# Side-chain edits in a minibinder against Pseudomonas HxsD

The target is the His-Xaa-Ser system protein HxsD from Pseudomonas.

Target sequence: MNWPVIMHVCEAAYPLGVVQRAAYSLADTLAIEVSVETGQVKLSIFPSQDQLTLPSARVRPLVMHHLNDFALRNHINRETAGLREVLARAALTGCGLPQ

Starting binder sequence: SSEAEKFIEKKVEKHTKIVEEMLEVSGYSLDDPDVKEIIEDHKKDIKEMYGELISLLKKLVKEGEAEKIAEFMEKYGDFSDEDLETLKKILSSS

Predicted structure:
């Protein structure tokens, strides 16, 4: 397996914040350097340890899975975050309706 | 309930198409088995997220907290009018 493994994603689909959170979520397994080009985000992927037990064929699928997990959460959270916020405030105050 | 299942399946379809578009615009093939596995995992996540939403709304109805539901619908709802009508049907049948 030759390092780094290079991946590119469309910035419009995977904004830098999504990519950075995905990279952080993999830090125990992969060290990911992130750079921005016009319209694209480049990921340069290295092992976090000298001996990586992850098969080389699984590196790109693993990174893509985490990218999509964080991107999907952004889309769904916009529709549902308001209710979760209302309930979280109510639980913290013990009085019901948030201010 | 049948209305809750329809609502969830509509949301699964909507957000699955979004994930597919994000993958395709980034140059990945939807025919790739690894991509298909990722999509199926996300369908399960979508079902869980909206299932929890419906469960929370039903809890509020049972607890008589209609004012919290009204606040959600007025202030925090990014749902379409069609979605809101479906949610009202789900909550009235519970």
């Amino acid at each position: 397996m030759n390092w780094p493994v290079i991946m590119h994603v469309c910035e419009a689909a995977y904004p830098l914040g999504v990519v950075q959170r995905a990279a952080y979520s993999l830090a125990d397994t992969l060290a990911i350097e992130v750079s921005v080009e016009t319209g694209q985000v480049k990921l340069s992927i290295f092992p976090s340890q000298d001996q990586l037990t992850l098969p080389s064929a699984r590196v790109r699928p693993l990174v893509m899975h985490h990218l999509n997990d964080f991107a999907l959460r952004n889309h769904i959270n916009r529709e549902t975050a308001g209710l979760r916020e209302v309930l979280a405030r109510a639980a913290l105050t013990g009085c019901g309706l948030p201010q | 309930s049948s209305e809750a299942e329809k609502f969830i399946e509509k949301k699964v379809e909507k957000h699955t198409k979004i994930v597919e578009e994000m993958l395709e615009v980034s140059g990945y093939s939807l025919d790739d088995p690894d991509v298909k596995e990722i999509i199926e995992d996300h369908k399960k996540d979508i079902k869980e997220m909206y299932g929890e939403l419906i469960s929370l709304l039903k809890k509020l109805v049972k607890e008589g907290e209609a004012e919290k539901i009204a606040e959600f619908m007025e202030k925090y709802g990014d749902f379409s009018d069609e979605d809101l009508e479906t949610l009202k049907k789900i909550l009235s049948s519970s």

All structures and outcomes here are computed predictions, not measurements.

## 1. M73Q

Met73, in the binder's third helix, makes no steady contact with the target. The M73Q mutant is predicted to bind more tightly than the starting design, so it becomes the reference, the best design so far, on which further edits are made.

Gln73 hydrogen-bonds to the target backbone at Glu79, Gly82 and Leu83 and rests against Thr80 and Gly82. Binder Leu53, Ile69 and Phe72 also gain contacts. The likely advantage is the amide, which can both donate and accept hydrogen bonds.

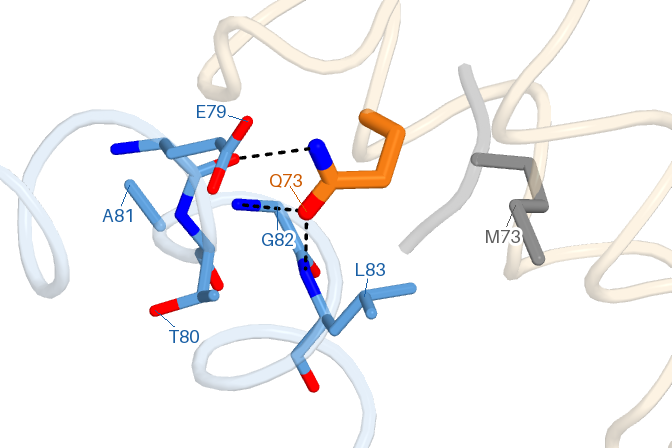
M73Q near target residues Glu79 to Leu83, with the old binder laid onto the new pose, the old side chain gray, the new one orange and target residues blue. Dashes in these pictures mark polar contacts in a single prediction; some don't hold up in repeat predictions, and the text doesn't count them.

## 2. F79R

Phe79 sits in a binder loop and lies against target Glu79, Thr80 and Leu83. With F79R, the mutant ranks below the reference in the predictions, and the edit is dropped.

Arg79 finds no lasting partner, even with the target's glutamate nearby, and binder Ile69 and Phe72 lose contacts. This spot seems to suit a nonpolar ring better than a flexible, charged chain.

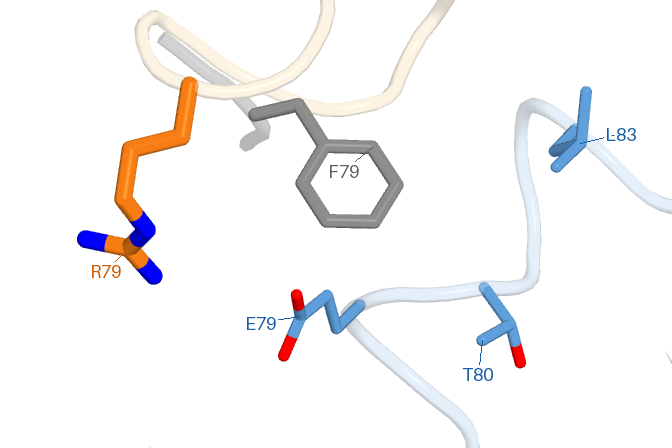
F79R with target Glu79, Thr80 and Leu83.

## 3. F79P

Proline now replaces the same ring, which covers target Glu79, Thr80 and Leu83. For F79P, the predicted strength of binding shrinks sharply, so Phe79 stays.

The mutant cannot be placed reliably on the target, leaving no new contacts to read. Proline lacks the ring's reach and restricts the backbone, so it could both vacate the patch and distort the loop.

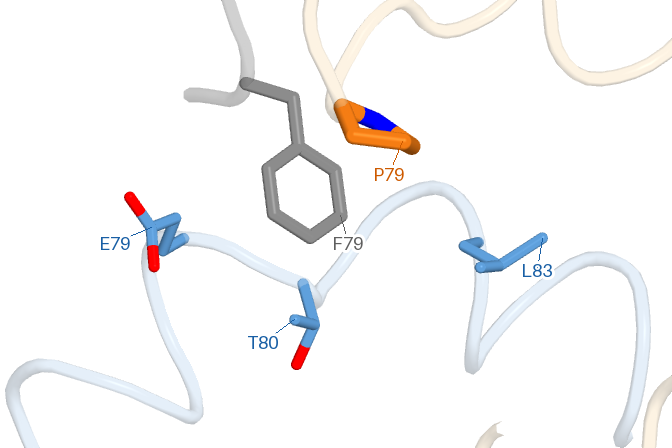
F79P beside target Glu79, Thr80 and Leu83.

## 4. F72H

Phe72, in the binder's third helix, touches target Gly82, Glu85, Val86 and Arg89. The F72H mutant is expected to bind far more tightly than the reference, and it takes over that role, carrying M73Q along.

His72 keeps Gly82, Glu85 and Val86 but no longer reaches Arg89. The contacts alone don't explain so large a gain. Possibly a smaller, more polar ring sits more comfortably beside the glutamate while still covering the glycine and valine.

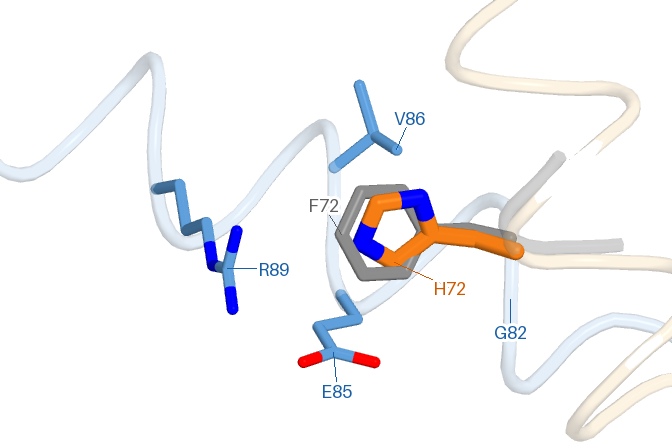
F72H with target Gly82, Glu85, Val86 and Arg89.

## 5. Y76E

Tyr76, further along the same helix, leans on target Ala81. Y76E puts the mutant far behind the reference in predicted binding and is discarded.

Glu76 touches target Gly82 but brings its negative charge close to Glu85. Contacts along the binder's second helix also rearrange, with Leu53 and Leu57 picking up target Leu83 while others are lost. Charge repulsion is a plausible cause, perhaps compounded by losing the ring.

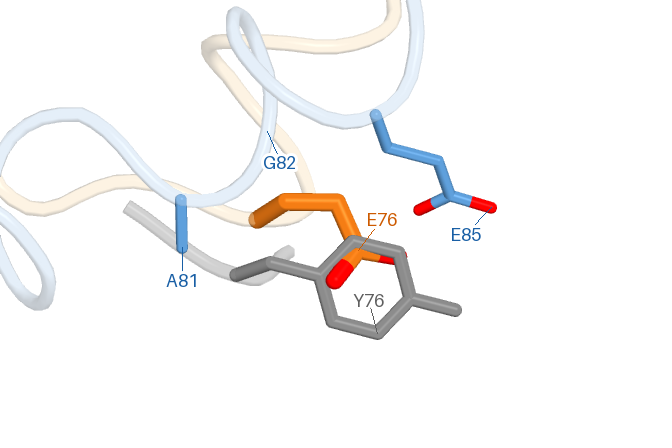
Y76E with target Ala81, Gly82 and Glu85.

## 6. D78R

Asp78, in the binder loop, touches target Glu79 and shares a backbone-to-backbone hydrogen bond with it. For D78R, computed binding strength falls steeply, and the aspartate is kept.

Arg78 still touches that glutamate, but the hydrogen bond is gone and no salt bridge replaces it. Binder Lys11, Asp41 and Met49 lose contacts too. Aspartate often stabilizes turns, so it may hold the loop in the shape that the backbone bond needs.

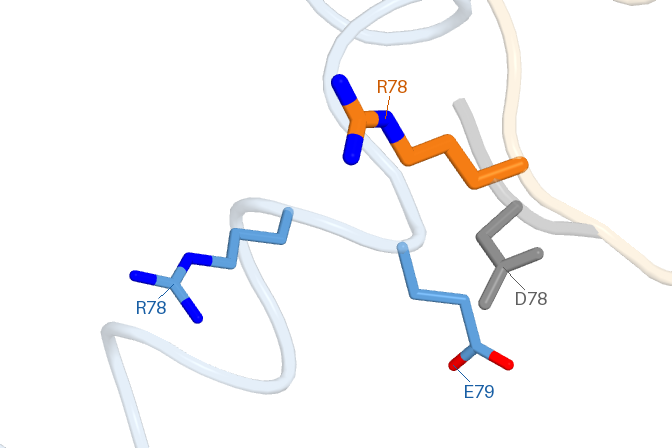
D78R with target Arg78 and Glu79.

## 7. Y28R

Tyr28, in the loop after the binder's first helix, hydrogen-bonds to the backbone of target His8 and nestles against Met64. The Y28R mutant is predicted to bind far less tightly than the reference, which stands.

No dependable binding arrangement emerges. Tyrosine offers a nonpolar face for the methionine and a rigidly placed hydroxyl for the target's strand, a combination that arginine probably cannot reproduce.

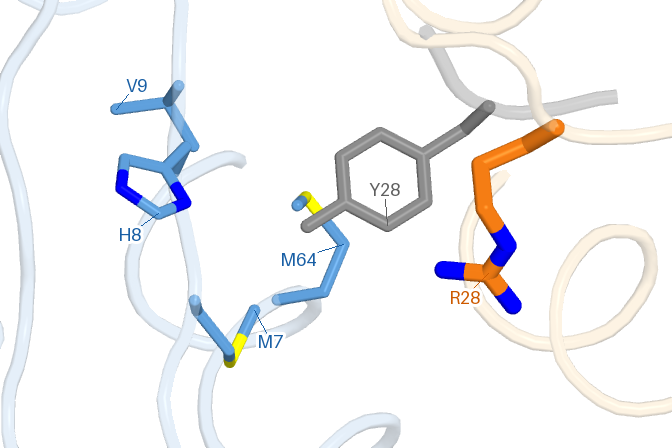
Y28R, with the mutant laid onto the earlier design's pose, near target Met7, His8, Val9 and Met64.

## 8. L53F

Leu53, in the binder's second helix, meets target Thr80 and Arg84. With L53F, the mutant's predicted standing is far below the reference, so leucine remains.

Phe53 keeps both partners and adds target Leu83, while binder Leu60 gains Leu87. However, binder His15 loses its hydrogen bond to target Glu79, and Lys11 and Tyr50 lose contacts with Glu79 and Thr80, respectively. The bigger ring may wedge the helix away, gaining local contact at the expense of the wider fit.

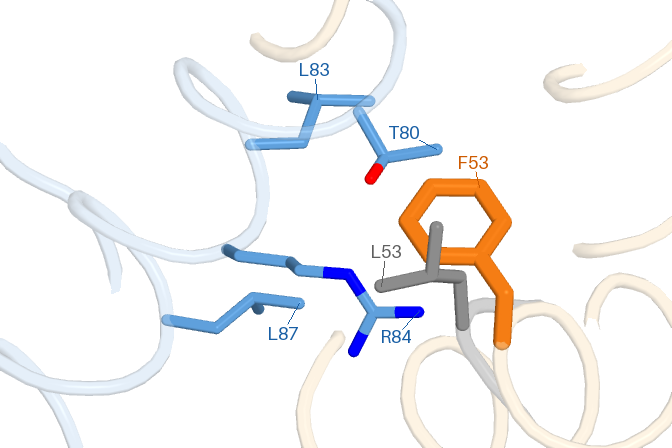
L53F with target Thr80, Leu83, Arg84 and Leu87.

## 9. Q73M

This edit restores the binder's original methionine, now next to His72. The outgoing Gln73 bonds to the target backbone at Glu79, Gly82 and Leu83, and also touches Thr80. For Q73M, modelled binding weakens, and glutamine is retained.

Met73 touches only target Leu83, without those hydrogen bonds. Glutamine is thus favored with either phenylalanine or histidine next door, which supports the idea that its polar tip matters.

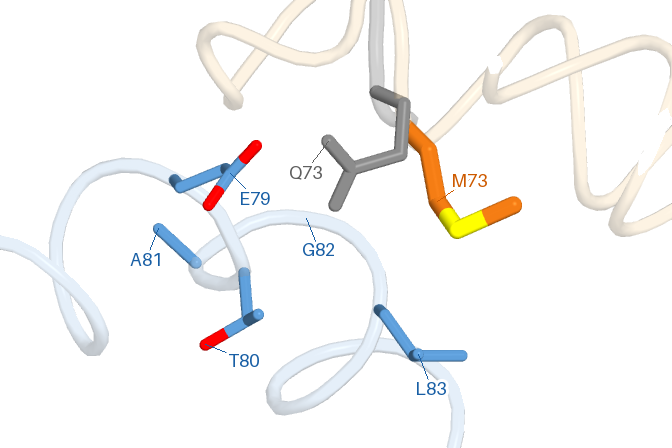
Q73M alongside target residues Glu79 to Leu83.

## 10. K14R

Lys14, in the binder's first helix, forms a salt bridge with target Glu79. The K14R mutant is expected to bind much less tightly than the reference and is set aside.

Its position on the target is too uncertain for contacts to explain the drop. The positive charge is preserved, so one guess is that the broader guanidinium group fits poorly among the binder residues gathered around that glutamate.

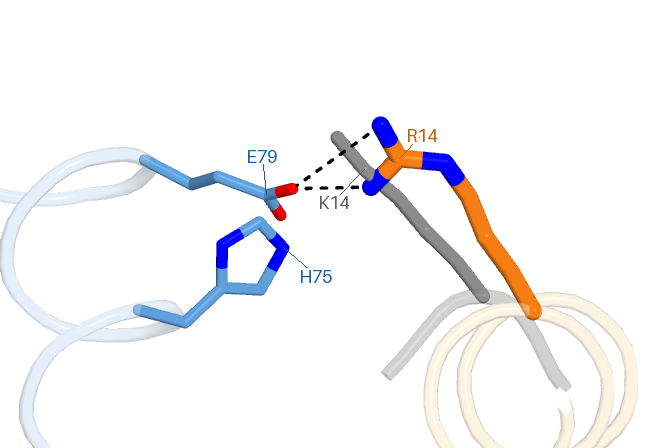
K14R with target His75 and Glu79.

## 11. S26E

Ser26, near the end of the binder's first helix, touches target Val9 and hydrogen-bonds to the backbone of Cys10. S26E leaves the mutant trailing the reference by a wide predicted margin, and serine stays.

Glu26 gives up the strand and touches target Met64 instead. Binder Val19, Tyr28 and Asp34 gain contacts, but Lys11 and His15 lose interactions with target Glu79, and Ile18 leaves His75. Glutamate is probably too long for serine's place, shifting the whole helix.

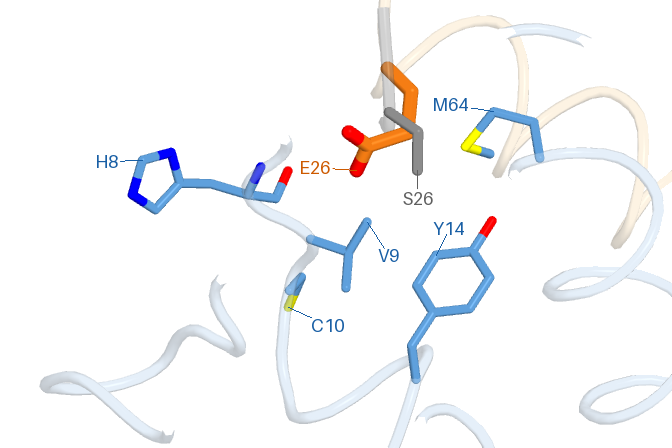
S26E, with the old binder laid onto the new pose, near target His8, Val9, Cys10, Tyr14 and Met64.

## 12. H72G

Binder His72 lies across target Gly82, Glu85 and Val86. For H72G, the predicted strength of binding declines, so histidine is kept.

Gly72 only grazes target Gly82 and Val86, and surrounding contacts reshuffle, with binder Ile69 losing Val86 and Gln73 losing Thr80. Glycine also tends to destabilize helices. Since histidine beats both phenylalanine and glycine, the site seems to favor moderate bulk with some polarity.

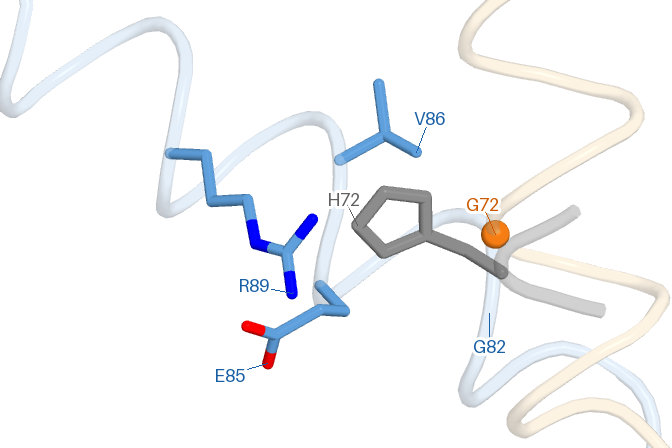
H72G with target Gly82, Glu85, Val86 and Arg89.

## 13. I46M

Ile46, in the binder's second helix, sits against target Leu72 and Ile76. The I46M mutant is predicted to bind far more weakly than the reference and is not carried forward.

The modelling finds no trustworthy placement for it, so any reason is tentative. Both side chains are hydrophobic, but compact, branched isoleucine may fit this central patch in a way that longer, more flexible methionine cannot.

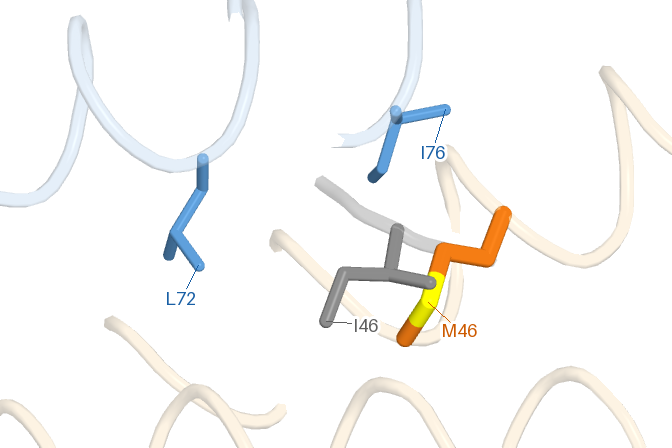
I46M with target Leu72 and Ile76.

## 14. F79Y

This edit adds a hydroxyl to binder Phe79, the ring against target Glu79, Thr80 and Leu83. In the predictions, F79Y ranks far below the reference, which is unchanged.

Tyr79 keeps only target Leu83, and binder Lys11, His15 and Asp41 lose contacts elsewhere. The hydroxyl may lack room or a bonding partner. Taken with arginine and proline, this suggests a need for phenylalanine's particular size and nonpolar character.

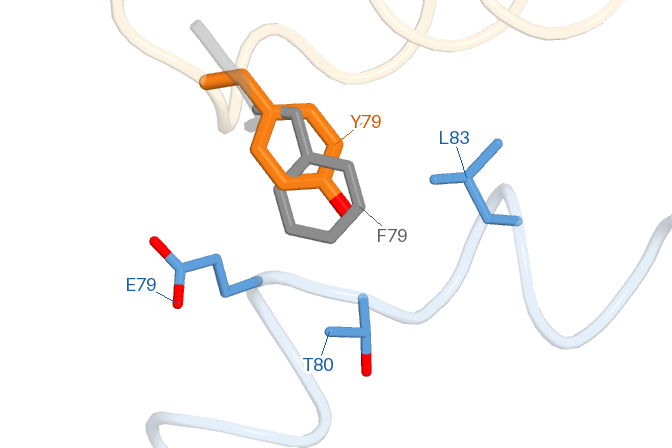
F79Y against target Glu79, Thr80 and Leu83.

## 15. L23I

Leu23, in the binder's first helix, contacts target Met64. For L23I, computed binding strength grows, and this mutant becomes the reference, keeping M73Q and F72H.

Ile23 retains that contact, and binder Val35, in the second helix, now reaches Met64 as well. Moving the side chain's branch point may let the two helices settle more closely around the methionine.

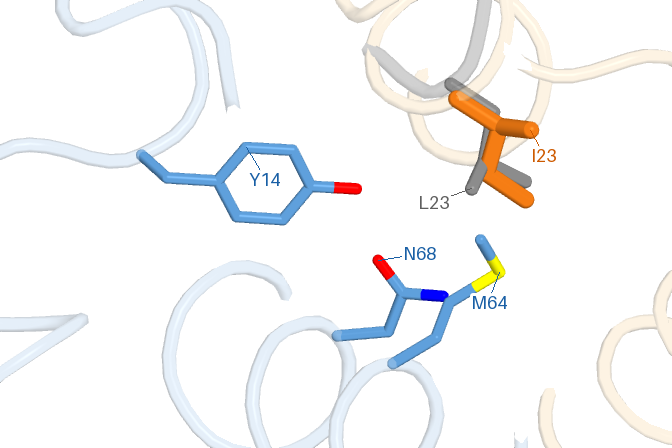
L23I with target Tyr14, Met64 and Asn68.

## 16. D83N

Asp83, in the binder's fourth helix, holds its negative charge near target Glu79. The D83N mutant is expected to bind less tightly than the reference, so aspartate stays.

Asn83 removes the like-charge pairing and only brushes the glutamate. Binder His72 gains a hydrogen bond to the backbone of target Gly82, but binder Tyr50, Ile69 and Phe79 lose contacts. The aspartate may help organize this part of the binder enough to outweigh any repulsion.

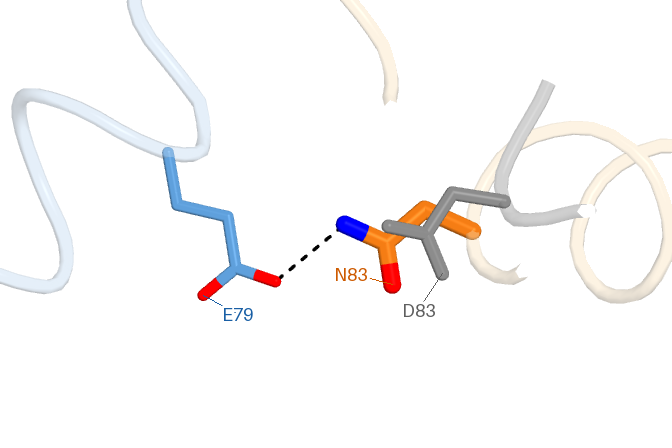
D83N with target Glu79.

## 17. L60V

Leu60, in the binder's second helix, makes only glancing contact with target Leu87, Ala90 and Ala91. With L60V, the mutant stands about level with the reference in predicted binding, and the edit is not adopted.

Val60 rests against target Ala90. This position lies at the edge of the interface, where trading one aliphatic side chain for another apparently matters little.

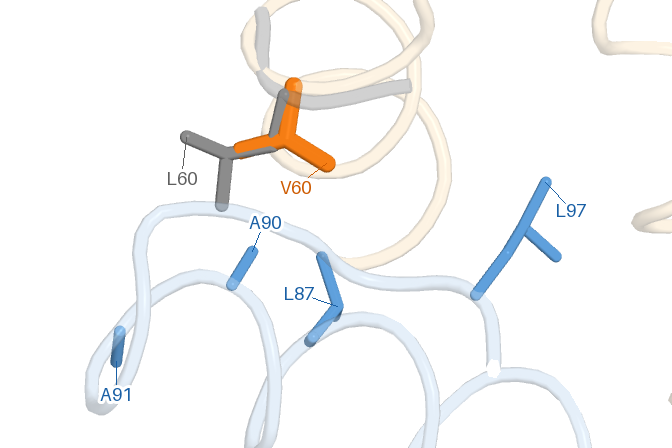
L60V with target Leu87, Ala90, Ala91 and Leu97.

## 18. Q73N

This edit shortens binder Gln73, which touches target Thr80 and bonds to the backbone at Glu79, Gly82 and Leu83. For Q73N, the predicted strength of binding shrinks, and the reference holds.

Asn73 makes no lasting target contact. Binder His72 and Asp78 gain hydrogen bonds to the backbone of target Gly82, and binder Glu37 gains a salt bridge to Arg58, but these evidently don't compensate. Methionine has the length without the amide and asparagine the amide without the length, so the site appears to need both.

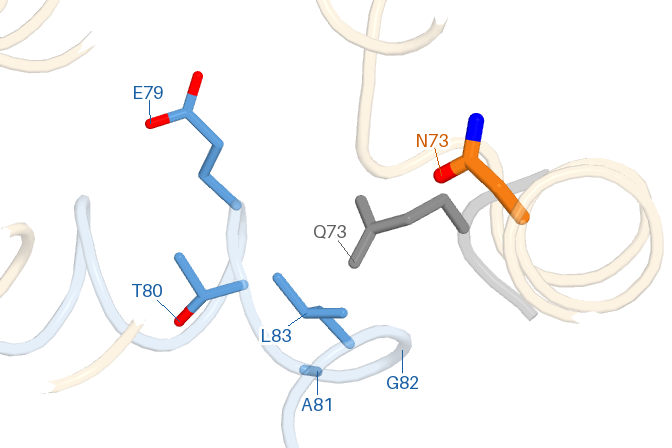
Q73N near target residues Glu79 to Leu83.

## What the predictions favor against HxsD

The best design overall combines L23I, F72H and M73Q. It is predicted to bind far better than the starting design, with a confidently modelled interface.

Final binder sequence: SSEAEKFIEKKVEKHTKIVEEMIEVSGYSLDDPDVKEIIEDHKKDIKEMYGELISLLKKLVKEGEAEKIAEHQEKYGDFSDEDLETLKKILSSS

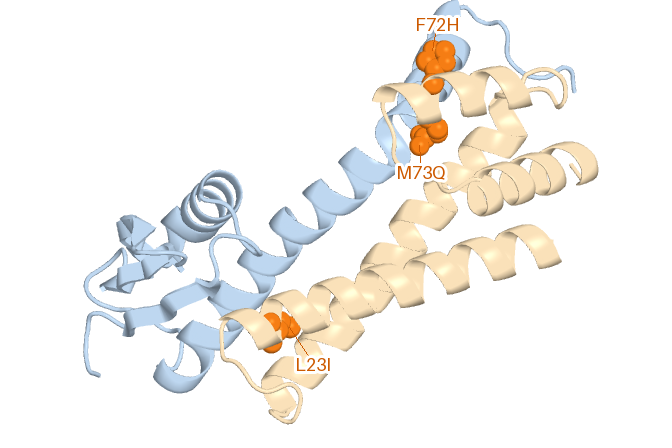
The whole final complex, with the target pale blue, the binder pale orange and side chains that differ from the start as orange spheres.

The predictions favor a close fit around target Glu79 to Val86. On the binder, that means a long amide at 73 for the target backbone, histidine at 72, phenylalanine at 79, leucine at 53 and aspartate at 78. Binder Lys11 and Lys14 form salt bridges with target Glu79, while His15 and Tyr50 hydrogen-bond to it, though of these only Lys14 is tested.

Further along, branched hydrophobic side chains are favored, with binder Ile46 against target Leu72 and Ile76, and binder Ile23 against Met64. The target's strand is best served by the binder's small Ser26 and aromatic Tyr28, both bonding to its backbone. Binder position 60 tolerates leucine or valine.

The predictions argue against extra bulk at binder positions 26, 53 and 79, and against an acid at 76 beside target Glu85. They also discourage editing by charge alone, since neither arginine in the loop by target Glu79 nor neutralizing binder Asp83 helps. Even conservative swaps such as K14R, I46M and F79Y carry large predicted costs, so exact shape appears to matter as much as chemical class.